Reading a nanobody interface through its substitutions

The target is Replication-relaxation, a protein from Bacillales, possibly represented here by a single domain.

Target sequence: MNINMKDKKREEAILLSLRRCDYLTREQLQKMHNLGQTRNAQRILYSMSEYVSSFTDEKKKIYYLNAEGRERVQAEKVRKKTAMVTHYLMRNDLFIIKGRPSTWENEVKIELPGTKTSIIADAAYTFNKIHCFVEVDYKQSMRKNAAKIKKYQQLSTINPQFNLIWVTTTHYRKNKIESLCAELNYKAYLWEDLK

Starting nanobody, numbered sequentially rather than by an antibody scheme: EVQLVESGGGVVQPGGSLRLSCAASGFTINSYYMYWYRQAAGIERELIASIFTDGRTYYVDSVKGRFTISRDNSENTMYLQMNSLRAEDTGLYYCASLDPDYLRVSDEYFYWGQGTLVTVSS

Folding the sequences together gives this model.
Amino acid sequence: MNINMKDKKREEAILLSLRRCDYLTREQLQKMHNLGQTRNAQRILYSMSEYVSSFTDEKKKIYYLNAEGRERVQAEKVRKKTAMVTHYLMRNDLFIIKGRPSTWENEVKIELPGTKTSIIADAAYTFNKIHCFVEVDYKQSMRKNAAKIKKYQQLSTINPQFNLIWVTTTHYRKNKIESLCAELNYKAYLWEDLK
Amino acid sequence: EVQLVESGGGVVQPGGSLRLSCAASGFTINSYYMYWYRQAAGIERELIASIFTDGRTYYVDSVKGRFTISRDNSENTMYLQMNSLRAEDTGLYYCASLDPDYLRVSDEYFYWGQGTLVTVSS
Repeated sequence: MNINMKDKKREEAILLSLRRCDYLTREQLQKMHNLGQTRNAQRILYSMSEYVSSFTDEKKKIYYLNAEGRERVQAEKVRKKTAMVTHYLMRNDLFIIKGRPSTWENEVKIELPGTKTSIIADAAYTFNKIHCFVEVDYKQSMRKNAAKIKKYQQLSTINPQFNLIWVTTTHYRKNKIESLCAELNYKAYLWEDLK
Repeated sequence: EVQLVESGGGVVQPGGSLRLSCAASGFTINSYYMYWYRQAAGIERELIASIFTDGRTYYVDSVKGRFTISRDNSENTMYLQMNSLRAEDTGLYYCASLDPDYLRVSDEYFYWGQGTLVTVSS
């Protein structure tokens, strides 16, 4: 395979990563793809400006598909710059640290049979045939987190074979989430430990 | 084809006992999660007991200590022993099962019996 074919394959892979992940920092893209050091990664991403747009948030350059990029990789979801960007970056750091599982899906609906109750997990994947459900806590009310954990407790009465994974930002919030999850198989991460 | 057939319902006085049976076909009962649900008139069906493949059980608080879920693998049959029955236990009782190999819980992979009626009246 010649260099032009390697460059085209890498570009396609980057676009597909952005389709899956919504928003990625340069550092996240460097971990996922062979982009070299910062300057080379910036050069490659700039060369893709026909399909990839960016903005700066908290001194990090954040990349996403523009309209042309979405058309090229058949992405139907349109994301605007929002307060939710950090939420997606946290989710994506977990995706990367878990080795980019091929079964990973974002925004997964879980229906509880025999009820009208459902859960929308921020992400889900499978590890050794066990469901792993992912919840990201970025500045959410702890009341909302508790309500969602109660739904997972209800799920465990039907299917106990799942792991609940939380990503949060402070030791205080982590301790609160762990206390709420005491009856479940859970793991809570600080986001700074995943970067 | 998965089939679940309940039996053992009937009319009983408060304080009485009943044993419900759920005969399963199309799968081996110890390889699936098994459940009892009940539905009183005008309300949603509620989970009341679960038995998992490792033998662990779950009971809703309103039946805990009064109801016992069990299974007999040689007969491929699940049971619900109901003791100290109360008027509020009246309802249609359903057997249900889930293949634990499915990645998500959904109605498509959750099997229901037809139900058996329990009436507790004085």

Every structure and binding outcome here is a prediction from a computed model, not a measurement.

Problem: In the binder's CDR1, Y35 rests against target I158 and hydrogen-bonds to its backbone. What does Y35→T do?

Solution: It is predicted to weaken binding greatly, and no reliable binding position emerges. Threonine keeps a hydroxyl but probably lacks the reach to replace either contact. The starting design stays.

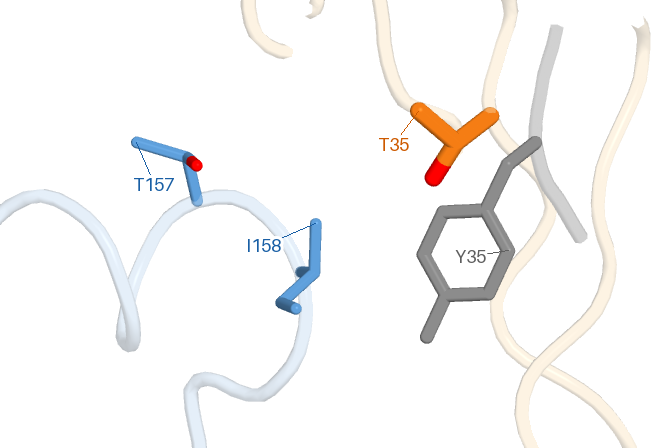
Y35→T beside target T157 and I158, with the old side chain gray, the new one orange and target residues blue. In every panel, a dashed line is a polar contact in that particular model; the description keeps to bonds found in a majority of the models.

Problem: Y102 in the binder's CDR3 hydrogen-bonds to target H131 through its own backbone. How does Y102→T fare?

Solution: The substitution is predicted to strengthen binding and is carried forward. T102 only grazes target H131 and N159, but binder Y37 gains packing against target P113, while binder E44 and D107 hydrogen-bond to the target backbone at K116 and G114. A compact residue may let the nanobody settle better.

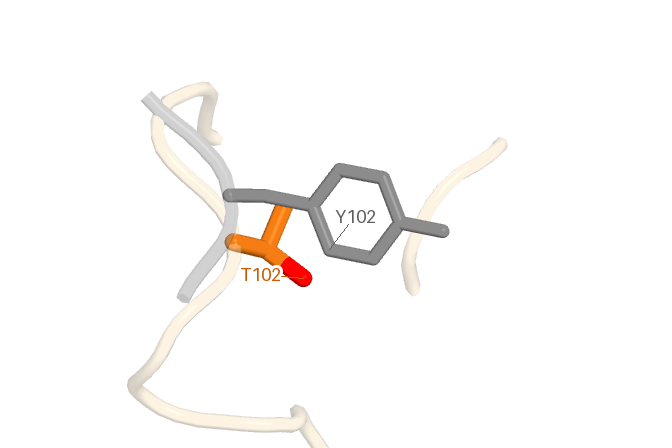
Y102→T, with no target residue close enough to draw.

Problem: Binder Y33, in CDR1, lies against target N159 and P160 and hydrogen-bonds to Q161. What follows from Y33→H?

Solution: On this background, it is predicted to weaken binding. H33 packs and hydrogen-bonds with target N159 and Q161, and binder S106 gains a backbone bond to target E111, but binder Y37, E44 and L103 lose hydrogen bonds. Those losses may outweigh the gains, and Y33 stays.

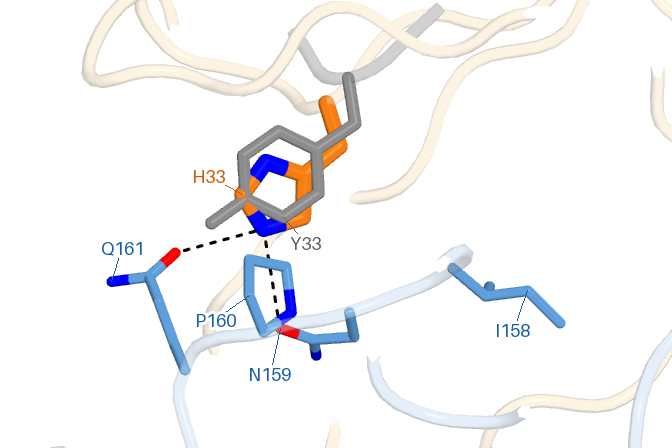
Y33→H with target I158, N159, P160 and Q161.

Problem: Binder N30, also in CDR1, makes no lasting contact with the target. Does N30→S matter?

Solution: Predicted binding is essentially unchanged. Serine forms no stable contact either, which probably explains why either small polar residue serves. The substitution is not kept.

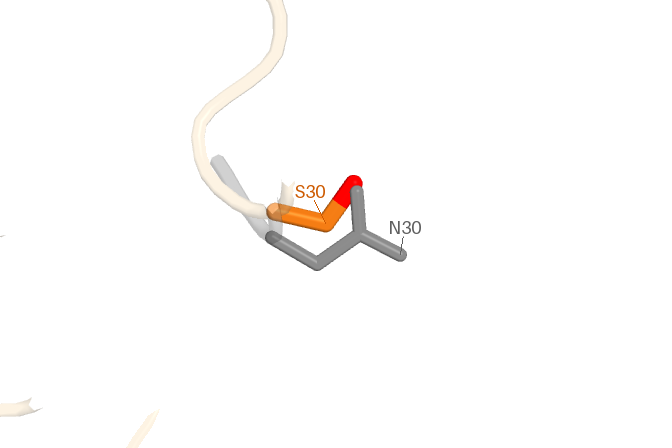
N30→S, with no target residue near enough to show.

Problem: L98 in the binder's CDR3 just brushes target N159. What happens with L98→I?

Solution: This is predicted to be tolerated, with no advantage, so leucine stays. I98 has no consistent target contact. Elsewhere, binder Y37 gains some packing, Y33 and V105 lose some, and L103 trades target H131 for N159, shifts that may cancel out.

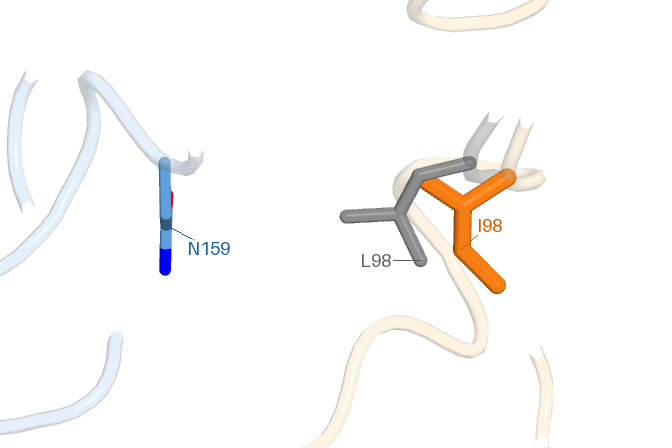
L98→I next to target N159.

Problem: The ring of binder F52, in CDR2, sits against target T157, I158 and P160. What is the effect of F52→M?

Solution: It is predicted to be severely damaging and is dropped. The model cannot place this nanobody with confidence. Methionine is also hydrophobic, but its flexible chain probably cannot replace a broad, rigid ring on this patch.

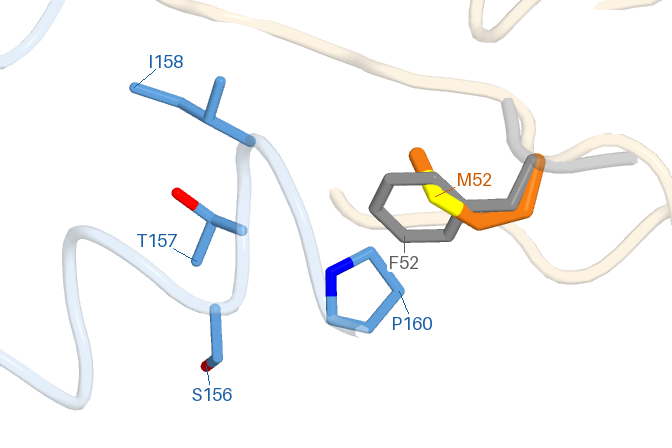
F52→M laid onto the earlier design's pose, with target S156, T157, I158 and P160.

Problem: Binder V105, in CDR3, nestles against target P113, L155 and N159. How does the design respond to V105→E?

Solution: Binding is predicted to weaken sharply, so valine stays. The nanobody adopts a different pose, in which E105 has no steady partner. A likely cause is the cost of burying a negative charge against proline and leucine.

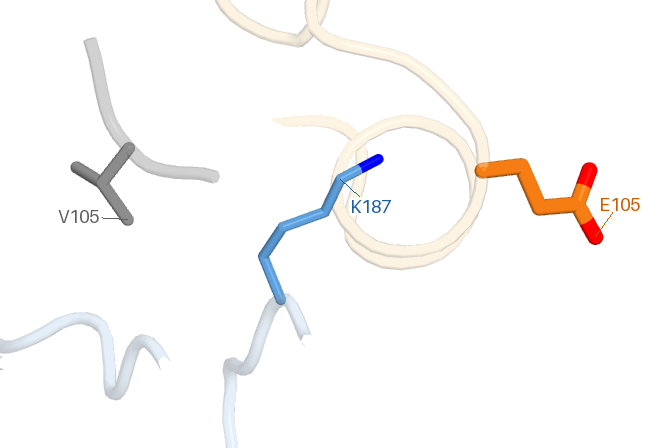
V105→E with the old binder laid onto the new pose, showing target K187.

Problem: Binder Y109, further along CDR3, has no persistent contact with the target. What does Y109→T bring?

Solution: It is predicted to be advantageous and joins Y102→T in the best design so far. T109 has no steady contact either, so the effect is probably indirect. Binder E44 trades its earlier contacts with target K116 for a salt bridge, and binder L103 gains packing against target V108. A backbone hydrogen bond to target H131 also passes from binder L103 to P100.

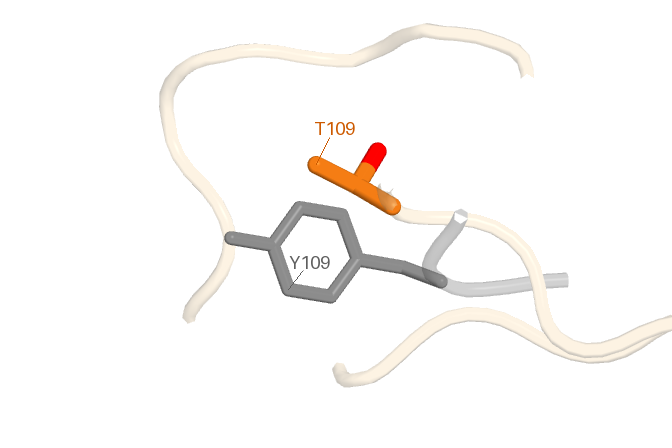
Y109→T, with no target residue within drawing distance.

Problem: Binder L103, in CDR3, now fits among target V108, A124, H131 and F133. What comes of L103→F?

Solution: The substitution is predicted to weaken binding and is set aside. F103 touches target A124, Y125 and H131 but gives up V108 and F133, and binder E44 loses its salt bridge. The flat ring seems to fit this largely nonpolar site less well than branched leucine.

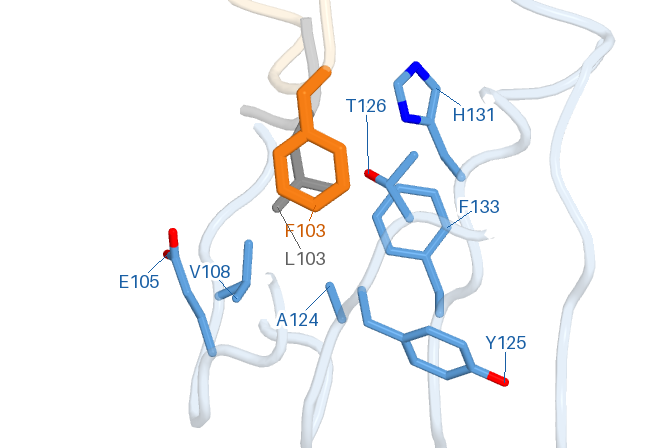
L103→F among target residues including V108, A124, Y125, H131 and F133.

Problem: In CDR2, binder Y58 leans on target T157. Does Y58→H change anything?

Solution: Predicted binding weakens, and tyrosine is retained. H58 still meets target T157, but binder P100 and T102 lose their backbone bonds to target H131, and binder E44 loses its salt bridge. The smaller ring may seat the nanobody differently, though the local contact alone does not explain the result.

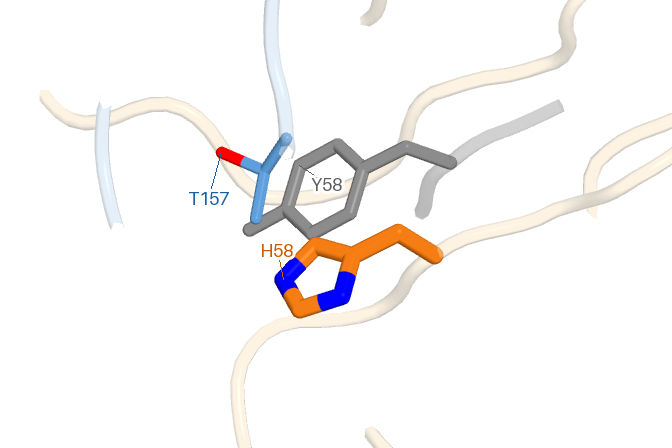
Y58→H beside target T157.

Problem: Binder V105 now contacts target I110 and P113 and forms a backbone-to-backbone hydrogen bond with E111. How does V105→H turn out?

Solution: It is predicted to be highly damaging, leaving no dependable pose, and is rejected. Together with the glutamate result, this suggests that the site suits a small nonpolar side chain better than a larger polar one.

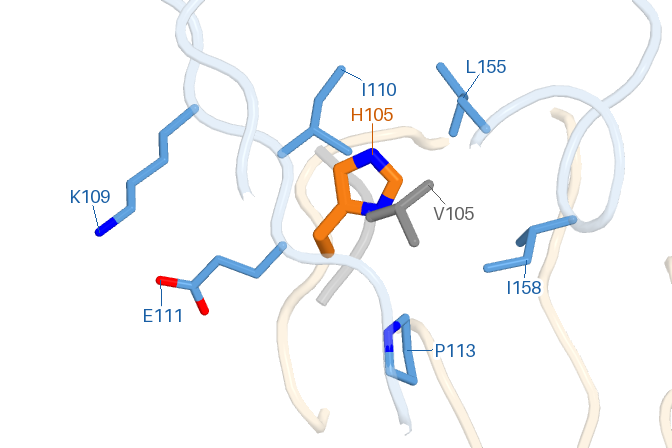
V105→H laid onto the earlier design's pose, with target residues including I110, E111, P113 and L155.

Problem: The backbone of binder T102 now hydrogen-bonds to target H131. What does T102→S, which removes a methyl group, do?

Solution: Serine is predicted to weaken binding, so threonine stays. S102 only skims target H131, while binder P100 loses its bond to that residue and binder L103 parts from target V108. Threonine's branch may help hold CDR3 in shape.

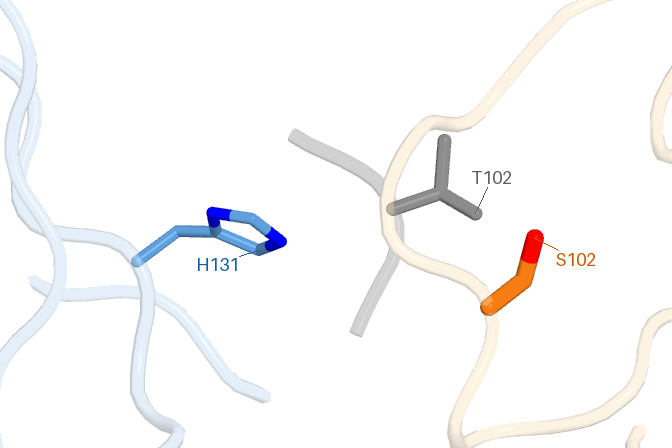
T102→S near target H131.

Problem: Binder R56, in CDR2, rests on target P160. What is the result of R56→W?

Solution: Binding is predicted to stay about the same, and the substitution is not adopted. W56 finds no lasting contact, binder E44 loses its salt bridge, and binder E108 approaches the like-charged target E111. These changes do not explain the neutral outcome, although the arginine contact appears dispensable.

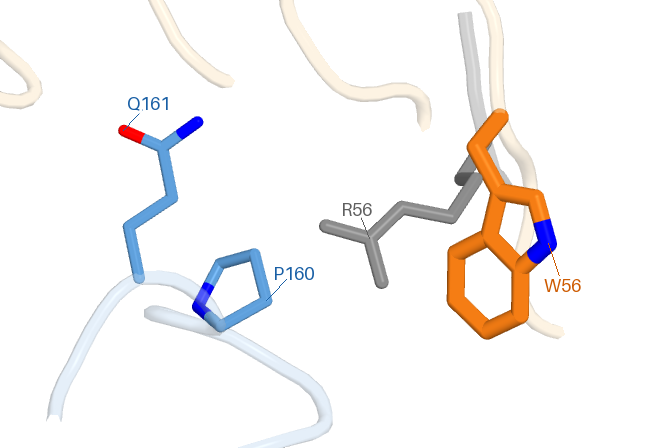
R56→W with target P160 and Q161.

Problem: T102→Y returns the starting residue to the binder position whose backbone bonds to target H131. How does it fare with binder T109 present?

Solution: The reversal is predicted to be damaging and is not kept. Y102 makes only glancing contact with target H131, and binder E44, P100 and L103 lose interactions. With both tyrosine and serine behind threonine, a compact, branched side chain seems to suit this loop.

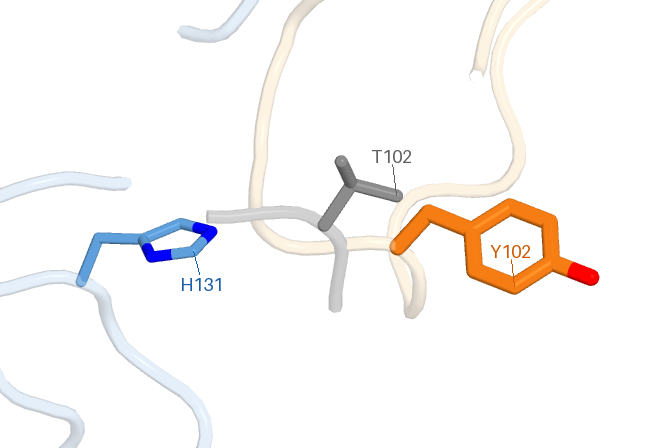
T102→Y near target H131.

Problem: Binder S106, in CDR3, lightly touches target E111 and P113. What happens with S106→M?

Solution: Methionine is predicted to weaken binding, so serine remains. M106 packs against target E111, but binder E44 loses its salt bridge and binder L103 loses contact with target V108. Accommodating the longer chain may disturb more useful interactions.

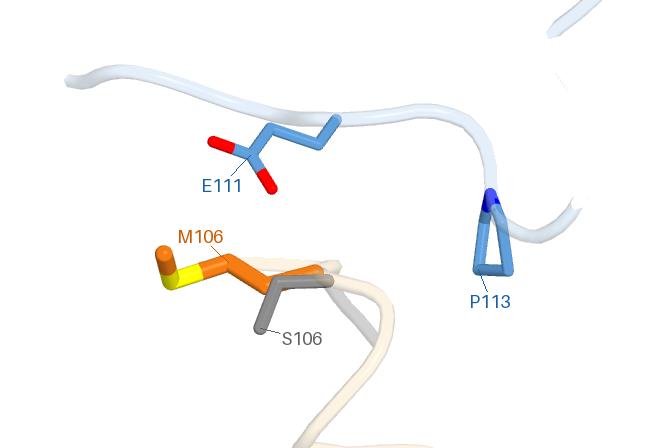
S106→M beside target E111 and P113.

Problem: In the best design so far, binder Y33 packs against target N159 and P160, without its earlier bond to Q161. What does Y33→H do here?

Solution: This time it is predicted to strengthen binding, and it is carried forward. H33 keeps the packing and adds a hydrogen bond to target N159. Binder L98 and P100 also engage N159, and binder D101 forms a salt bridge with target K129. Only Y109→T separates this design from the earlier histidine variant, suggesting that the arrangement of CDR3 decides whether the smaller polar ring helps.

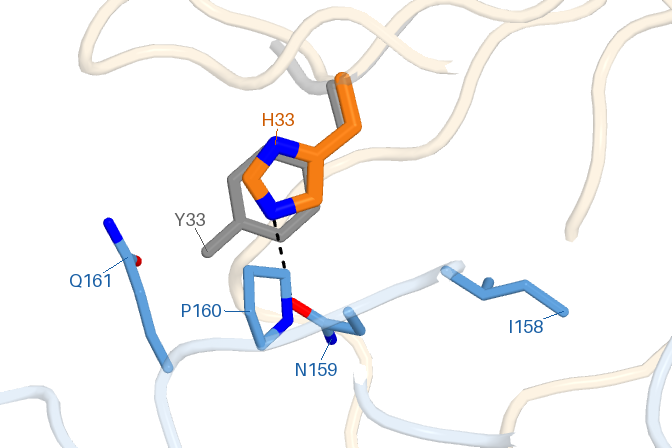
Y33→H with target I158, N159, P160 and Q161.

Problem: Binder L103 still sits among target V108, A124, H131 and F133. How does L103→R compare?

Solution: It is predicted to weaken binding greatly and is discarded. Binder R103 makes a salt bridge with target E105 and hydrogen-bonds to target T126 and the backbone of target T103, while keeping the packing except at V108. These polar contacts probably fail to repay the cost of drawing a charge out of water into a largely nonpolar site.

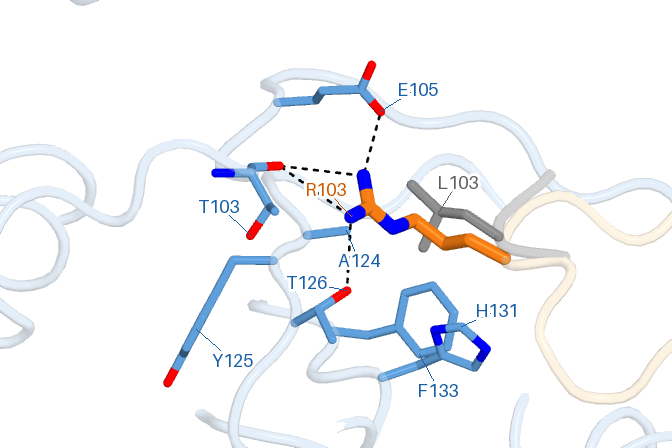
Binder L103→R with target residues including T103, E105, A124, T126, H131 and F133.

Problem: What about L103→Y, replacing the same binder leucine against target V108, A124, H131 and F133?

Solution: Tyrosine is predicted to be severely damaging, so leucine stays. Y103 hydrogen-bonds to target E105 but loses V108, and binder D101 loses its salt bridge. Every replacement tried here is larger than leucine and gives up target V108, which points to shape as a likely constraint.

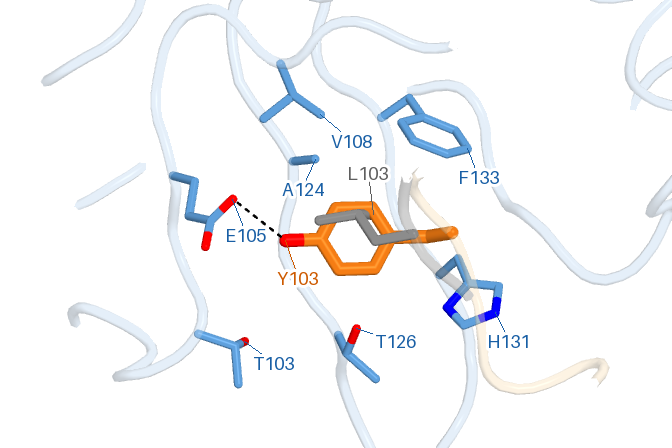
L103→Y with target residues including E105, V108, A124, H131 and F133.

The best design overall carries Y33→H + Y102→T + Y109→T and is predicted to bind far more strongly than the starting nanobody, with a confidently modeled interface.

Final sequence: EVQLVESGGGVVQPGGSLRLSCAASGFTINSYHMYWYRQAAGIERELIASIFTDGRTYYVDSVKGRFTISRDNSENTMYLQMNSLRAEDTGLYYCASLDPDTLRVSDETFYWGQGTLVTVSS

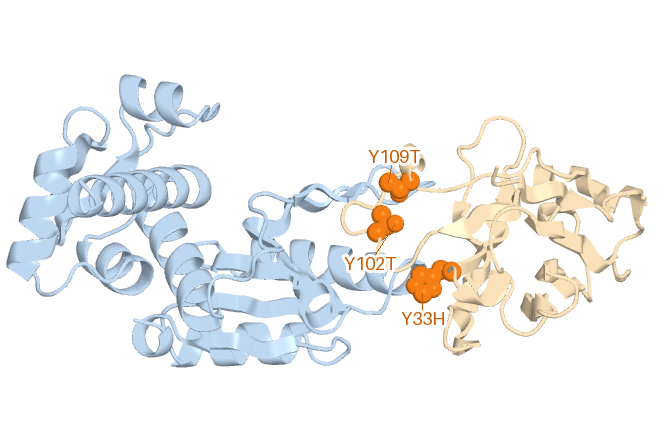
The whole final complex, with the target pale blue, the binder pale orange and the side chains from Y33→H + Y102→T + Y109→T as orange spheres.

Along target T157 to P160, the predictions favor aromatic binder residues: tyrosine at 35 to reach the I158 backbone, phenylalanine at 52 for broad packing, and tyrosine at 58 against T157. Histidine at 33 hydrogen-bonds to target N159, but is favored only in the design that also has T109.

In CDR3, they favor leucine at 103 for the site formed by target V108, A124, H131 and F133, and valine at 105 beside target P113. Threonines at 102 and 109 probably help by shaping the loop. Binder D101 and R104 pair with target K129 and E105, and binder Y37, F110 and W112 gather around target P113, though no substitution tests these contacts.

The predictions argue against shrinking or removing the rings at 35, 52 and 58, placing bulky or charged residues at 103 or 105, and lengthening 106 to methionine. They favor preserving the fit of the whole interface over adding a hydrogen bond or salt bridge at its expense.